# Substitutions in a nanobody against RelE/StbE

A tyrosine near the N-terminus of the target, the bacterial mRNA interferase RelE/StbE, served the starting nanobody in two ways: its backbone paired with CDR3, and it offered a packing surface for hydrophobic side chains.

Target sequence: MRQINYSRDALKTLVGLPANTATRIRAKIAQYAAAPKAQTNNVKALQGSKGYFRLRVGDWRVIFRDDGTVILIVKVAARGSAYD

Starting nanobody: ELQLVESGGGLVQAGGSLTVSCAASGSISNIFIMGWSRQAPGKERELVAEIFSDGSLRYADTVKGRFTISRDNAKNTLYLQMNSLKPEDTAMYYCAAFKYNRSTDVFTLYWGQGTQVTVSG

Modelled complex:
């Protein structure tokens, strides 16, 4: 299972969200980390940001890098951000 | 490296109580958040309770008033006291920690291997 790291910004956003929203986002991150290839419908490479991906979770977008061993959660952003 | 080991799981009747423990060892410095999550078969892992380094607490709505998270810093042990247990509380209970790494300026999420809690009846 891949190691999951969080930027300060991403973790601060998650701890500031309502518990049920944070739970759903964290569960989907864990699901991706356990089986990345199974998550192709919700994962998209970001244009203009080489090596960055976006995971869709309802009204939220999780911006991350994945080097095959370590996942870095860079940002958690609401729908309608530049990361749609 | 930080290691988390859960214990205290078992079989308990509905309405009963159980306390699970998580012993932290190894590289225990700079832990920002510790907490409990749970996963029932066929379901996503869900947050149960967290304790932050400033002592503040967070609970899932489904466990408020029934579960209490606490930490013994002298023993580096996290507890979850579970009262008024329901069959719906049946799950593998996982300890988690977010540890800050100064050299990379990131928080690493660590998990234990889990302890099974089964509520019958």
């Amino acid at each position: 299972m891949r190691q999951i790291n969080y930027s300060r910004d991403a973790l601060k956003t998650l701890v500031g969200l309502p518990a049920n929203t944070a739970t759903r986002i964290r569960a989907k991150i864990a699901q991706y980390a356990a089986a990345p290839k199974a998550q192709t419908n919700n994962v998209k490479a970001l244009q203009g940001s080489k090596g960055y991906f976006r995971l869709r979770v309802g009204d939220w977008r999780v911006i991350f890098r994945d080097d095959g061993t370590v996942i870095l959660i860079v940002k958690v952003a609401a729908r309608g951000s530049a990361y749609d | 490296e930080l290691q988390l080991v859960e214990s205290g799981g078992g079989l308990v009747q509905a309405g009963g109580s159980l306390t699970v423990s998580c012993a932290a060892s190894g590289s225990i410095s700079n832990i920002f958040i510790m907490g409990w999550s749970r996963q029932a078969p066929g379901k996503e892992r869900e947050l149960v309770a967290e304790i932050f380094s400033d002592g503040s607490l967070r609970y899932a709505d489904t466990v408020k008033g029934r579960f209490t998270i606490s930490r013994d810093n002298a023993k580096n042990t996290l507890y979850l006291q579970m009262n008024s247990l329901k069959p719906e509380d049946t799950a593998m209970y996982y300890c988690a920690a977010f540890k800050y790494n100064r050299s990379t300026d990131v928080f690493t999420l660590y998990w234990g291997q889990g302890t099974q809690v089964t509520v019958s009846g």

Numbering ran sequentially along each chain, not by an antibody scheme. All structures and effects came from computation, and none was measured in an experiment.

In the starting model, CDR3 lay along the target strand from Q3 to Y6, while CDR1 and CDR2 met the helix bearing target L11 and V15. Binder E50 and E44 formed salt bridges with target R26 and K28, respectively. Each variant was built on the running best, initially this design, and compared with it.

## F52->W

Binder F52 in CDR2 rested against target V15. With tryptophan there, the nanobody was predicted to bind much more weakly. No reliable pose emerged, but the larger ring may not have fitted beside the helix.

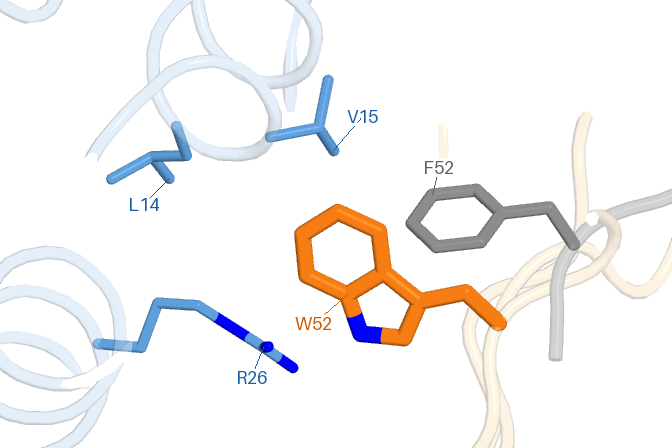
F52->W near target L14, V15 and R26, with the old side chain gray, the new one orange and target residues blue. Dashes in these pictures mark polar contacts in a single prediction; the text counts only contacts that most of the models share.

## R58->I

Isoleucine replaced CDR2 residue R58, which hydrogen-bonded to the backbone of target V15 and L17 and lay against A19. The variant was a far poorer predicted binder and could not be placed with confidence. An isoleucine side chain cannot donate hydrogen bonds to backbone carbonyls, a likely reason for the loss.

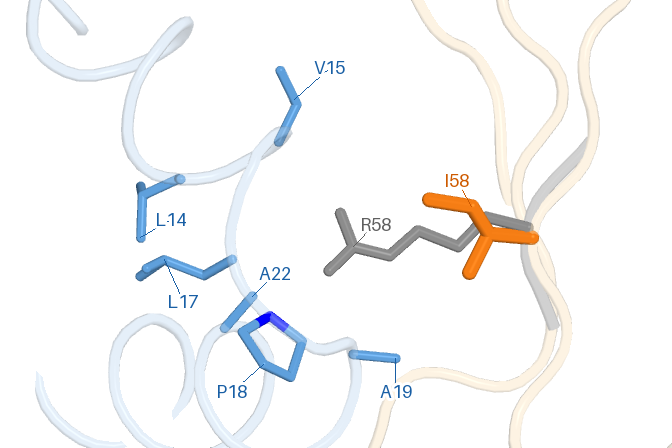
R58->I beside target V15, L17 and A19.

## Y100->K + D105->N

In CDR3, Y100 only grazed target R8, whereas D105 formed a salt bridge with it. Together, the substitutions were predicted to impair binding severely. The pose was uncertain. Removing a negative charge and adding a positive one beside an arginine was plausibly unfavorable, though neither effect was isolated.

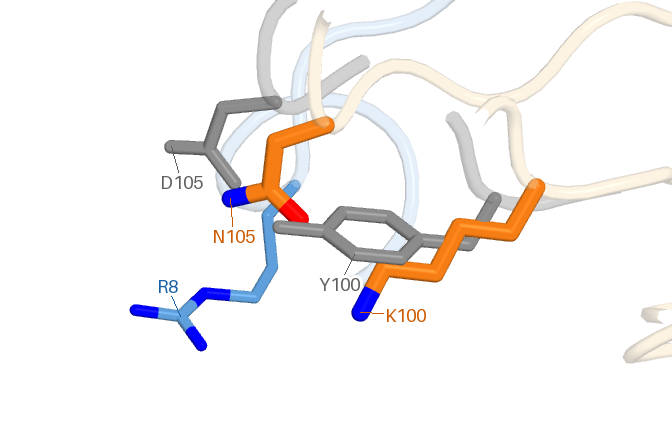
Y100->K + D105->N around target R8.

## L109->I

Binder L109, which shared a backbone hydrogen bond with target I4 and contacted Y6, became its isomer. A much weaker binder was expected, and the model gave no dependable contacts. Branching closer to the backbone may have disturbed the strand pairing or the fit against the tyrosine.

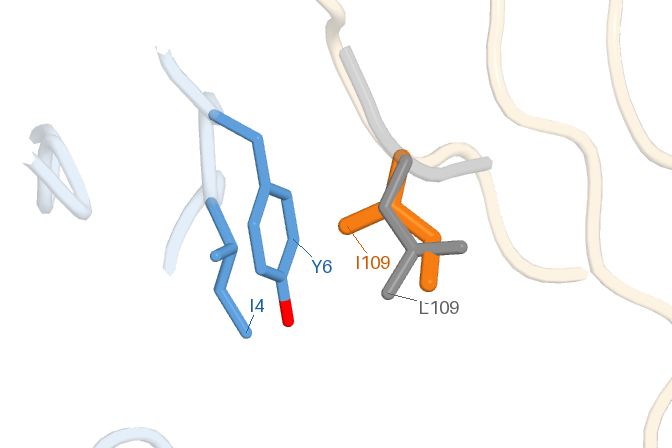
L109->I next to target I4 and Y6.

## Y100->W + F107->L

This variant enlarged binder Y100, at the fringe of target R8, and shrank binder F107, which paired with the backbone of target Y6 and covered R8 and L11. It was predicted to bind far more weakly. Without a trustworthy pose, crowding by tryptophan and loss of the phenyl ring both remained possible causes.

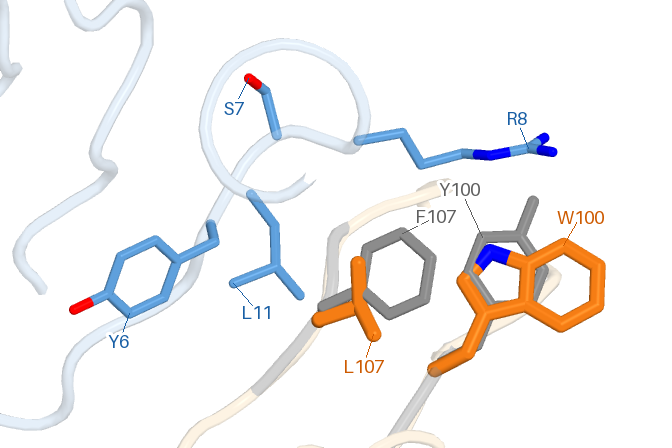
Y100->W + F107->L with target Y6, S7, R8 and L11.

## F107->M

Binder F107 alone was changed, putting methionine where the ring had met target R8 and L11. The result was a much poorer predicted binder with no settled pose. Since methionine could in principle keep the backbone bond to target Y6, the loss suggested a need for a flat aromatic surface, consistent with the leucine variant.

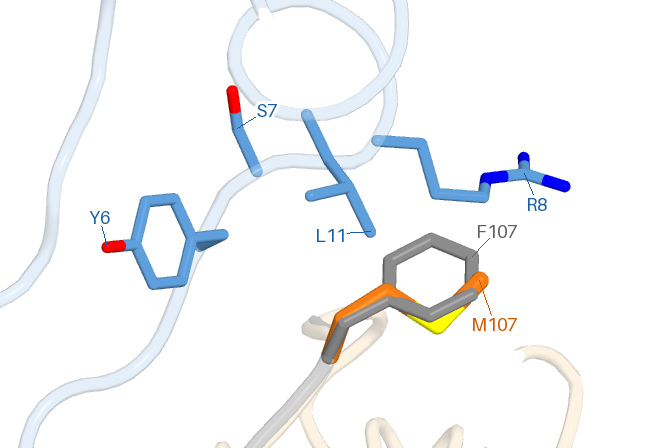
F107->M with target Y6, S7, R8 and L11.

## I33->L

Leucine took the place of I33, a CDR1 residue in contact with target L11. Binding was predicted to be weaker. The new side chain left L11 and only brushed target V15, while binder R58 gained packing against V15. That gain apparently did not make up for the lost contact.

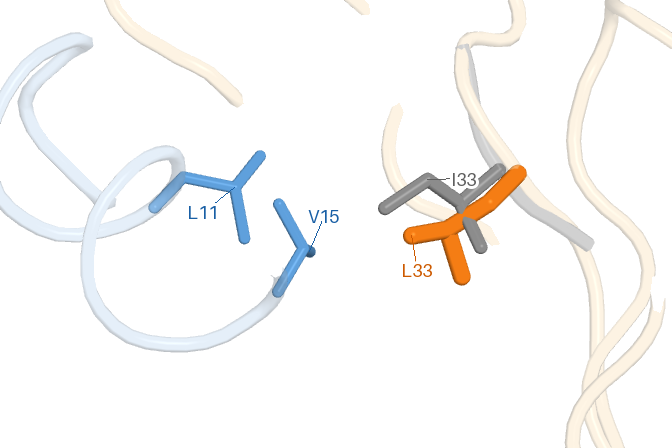
I33->L near target L11 and V15.

## R58->F

Binder R58, the hydrogen-bond donor to target V15 and L17, was exchanged for phenylalanine. This was predicted to impair binding greatly. No convincing complex was obtained; a ring might cover target A19, but presumably could not replace the polar bonds.

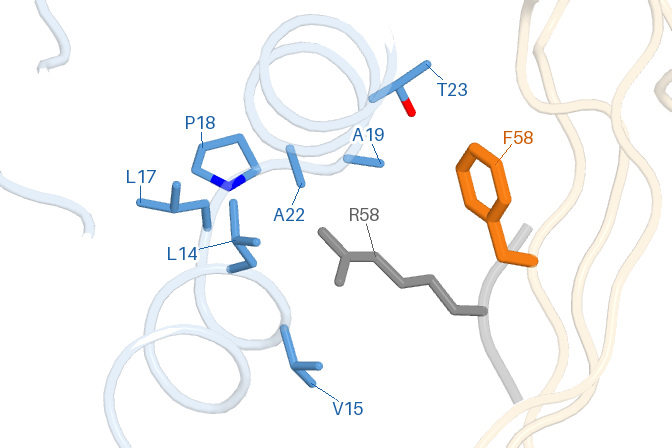
R58->F beside target V15, L17, A19 and T23.

## R58->M

Methionine, also long and flexible, replaced binder R58 at its contacts with target V15, L17 and A19. The variant was expected to be a far weaker binder. Its placement was unreliable, but the outcome suggested that flexibility and reach were insufficient without the guanidinium group.

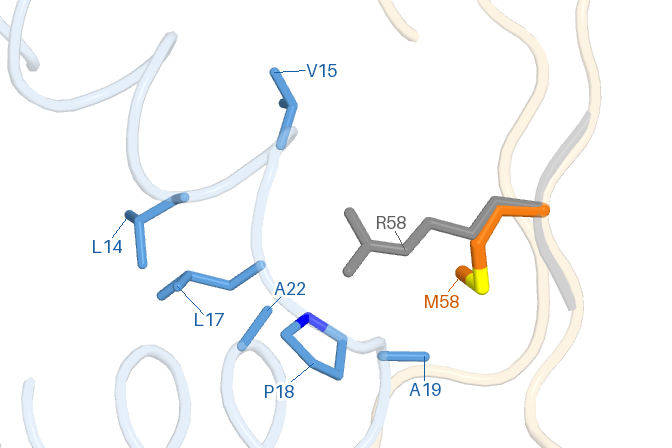
R58->M laid onto the earlier design's pose, near target V15, L17 and A19.

## R58->Y

Tyrosine brought a ring and a hydroxyl to binder position 58, where arginine had bonded to the target backbone. Much weaker binding was predicted, with no well-defined pose. A hydroxyl on a rigid ring probably could not mimic arginine's spread of donors at the end of the helix, which all the replacements tried here lacked.

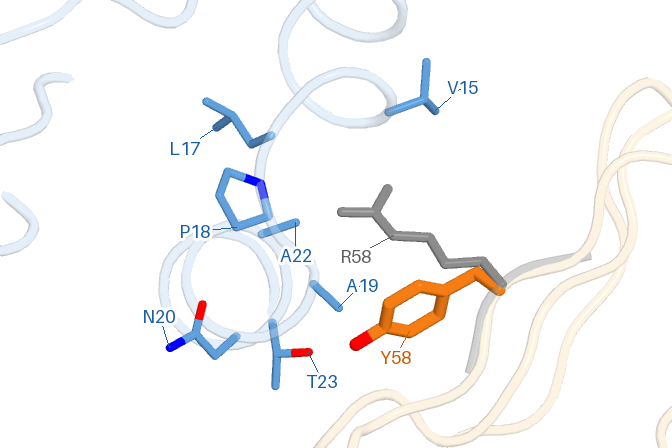
R58->Y laid onto the earlier design's pose, near target V15, L17, A19 and N20.

## D105->Q

Binder D105, the salt-bridge partner of target R8, became a longer, neutral glutamine. This made a far poorer predicted binder. Contacts could not be assigned reliably, but loss of the negative charge would account for both this result and the earlier one involving asparagine.

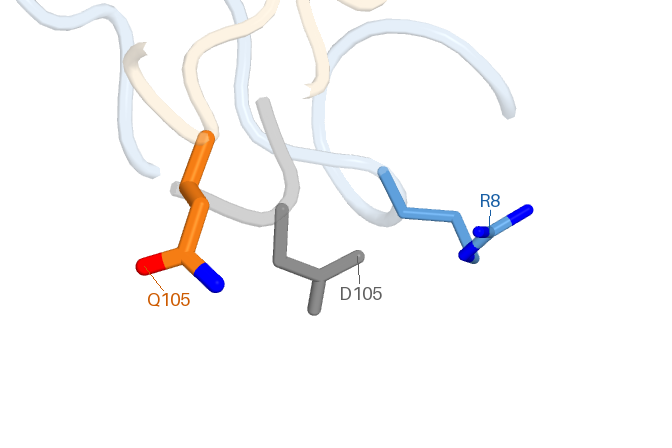
D105->Q laid onto the earlier design's pose, with target R8.

## F32->Y + F107->Y

Two binder rings each gained a hydroxyl: F32, which touched target L11, and F107, which met target R8 and L11 and paired with the Y6 backbone. The variant was predicted to bind more tightly and became the running best. Both tyrosines kept the earlier contacts, so the contacts did not explain the gain, and neither substitution could be credited alone.

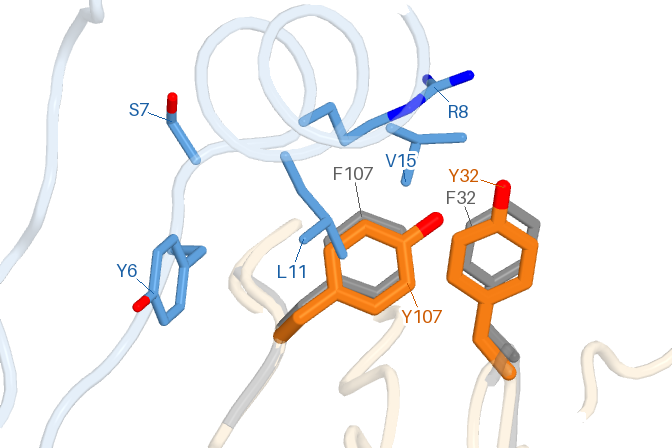
F32->Y + F107->Y with target Y6, R8, L11 and V15.

## F98->L

Leucine replaced F98 of CDR3, which nestled among target Y6, L11 and R26. Relative to the new running best, a much weaker binder was expected. Binder L98 still reached Y6 and L11 but not R26, and binder R58 lost its hydrogen bond to target L17. The full ring seemed necessary to span the site, and it may have steadied CDR2 indirectly.

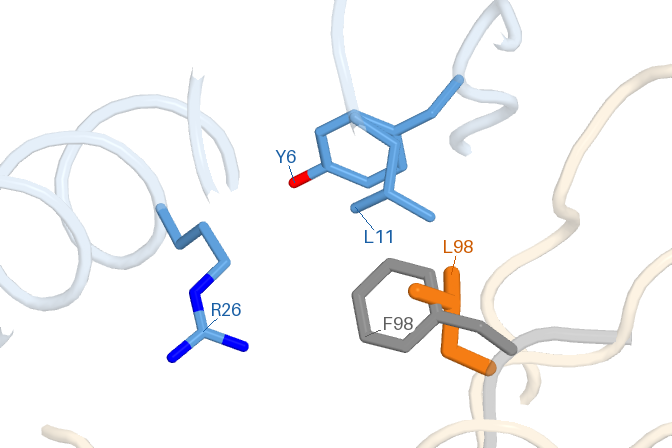
F98->L among target Y6, L11 and R26.

## Y32->L + V106->W

Binder Y32 lay against target L11, and binder V106 against target N5. Changing both was predicted to impair binding heavily. L32 retained the L11 contact, and W106 spread across target N5, Y6, S7, L72, I73 and V74. Broader contact was thus no guarantee of a better fit. The indole may have strained the strand pairing, or the missing ring at position 32 may have mattered.

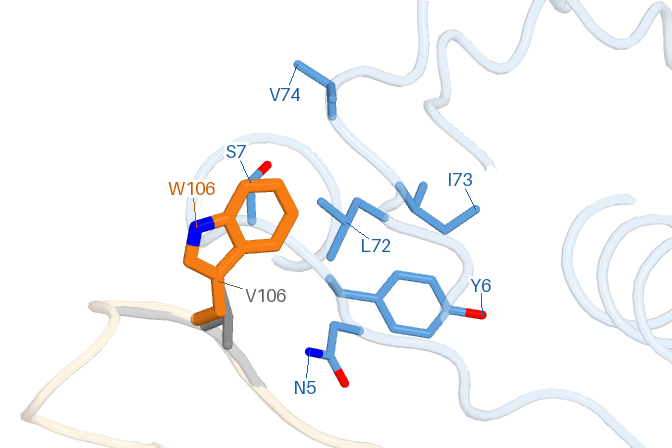
V106->W against target N5, Y6, S7, L72, I73 and V74.

## S29->D

Aspartate replaced S29, a CDR1 residue with no persistent target contact. The variant was a better predicted binder, and the substitution joined the two tyrosines in the running best. D29 made no lasting contact either, leaving the gain unexplained. Longer-range attraction to the target's basic residues or a change in loop shape was conceivable.

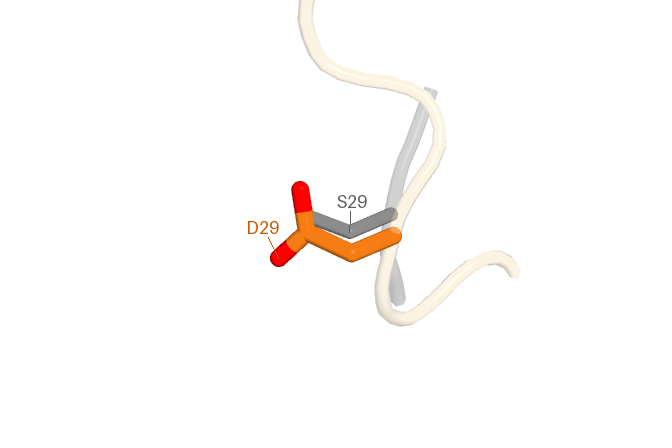
S29->D, with no target residue close enough to be drawn.

## Y100->F

Binder Y100, which by now packed against target R8, lost its hydroxyl. The substitution was predicted to improve binding and was carried forward. F100 kept the R8 contact, so the ring apparently sufficed. The hydroxyl may have carried a desolvation cost without finding a useful partner.

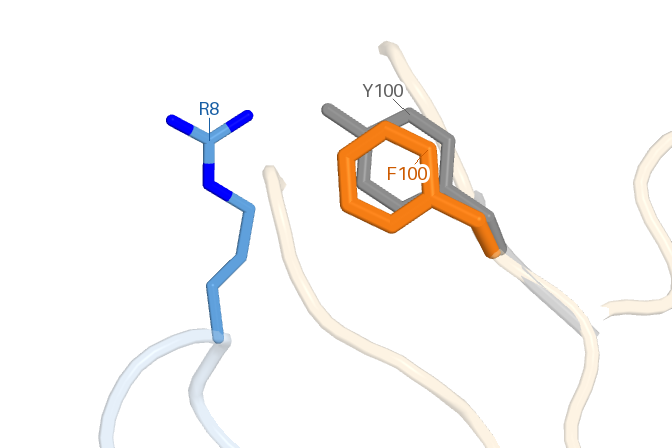
Y100->F beside target R8.

## Y32->V

Binder Y32, in contact with target L11, was shortened to valine. The nanobody was predicted to bind much more weakly than the running best. V32 held no stable contact with the target, probably because it was too short to reach the leucine.

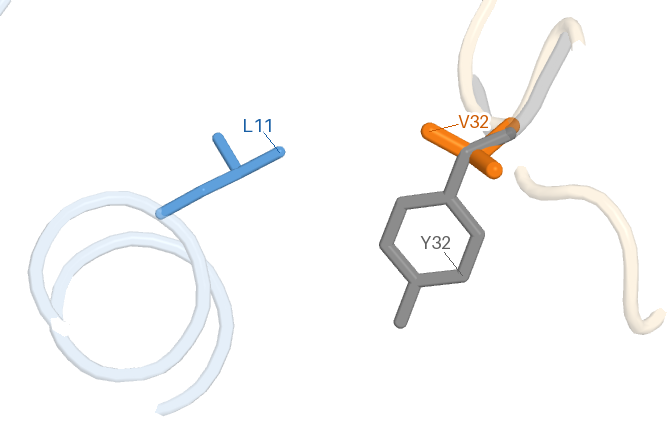
Y32->V near target L11.

## The design with S29->D + F32->Y + Y100->F + F107->Y

The overall best carried these four substitutions. It was expected to be a much stronger binder than the starting nanobody, and its interface was modelled with confidence.

Final sequence: ELQLVESGGGLVQAGGSLTVSCAASGSIDNIYIMGWSRQAPGKERELVAEIFSDGSLRYADTVKGRFTISRDNAKNTLYLQMNSLKPEDTAMYYCAAFKFNRSTDVYTLYWGQGTQVTVSG

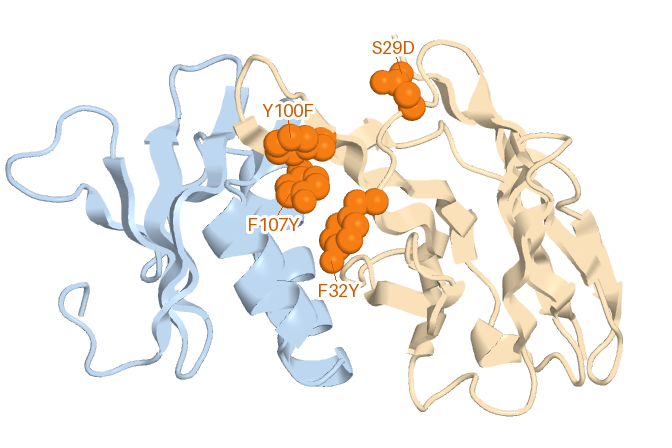
The whole final complex, with the target pale blue, the binder pale orange and the side chains that differ from the start as orange spheres.

## What the target wanted from a binder

The predictions favored a CDR3 that paired with the backbone of target I4 and Y6, using leucine at binder position 109 and an aromatic residue at 107. Around target L11, they favored rings at binder positions 32, 98 and 107, with the tyrosines at 32 and 107 supported only as a pair. Target R8 was best served by binder D105 for charge and F100 for packing.

In CDR2, the models preferred R58 for bonding to the backbone of target V15 and L17, and F52 for covering V15. In CDR1, they preferred isoleucine to leucine at 33 and aspartate to serine at 29. The salt bridges from binder E44 and E50 persisted in the final design but were never varied.

The predictions argued against replacing binder R58, neutralizing D105, trading interface rings for aliphatic chains, or moving the branch point of L109. Every variant that introduced tryptophan also fared much worse, although only at position 52 was it tested alone.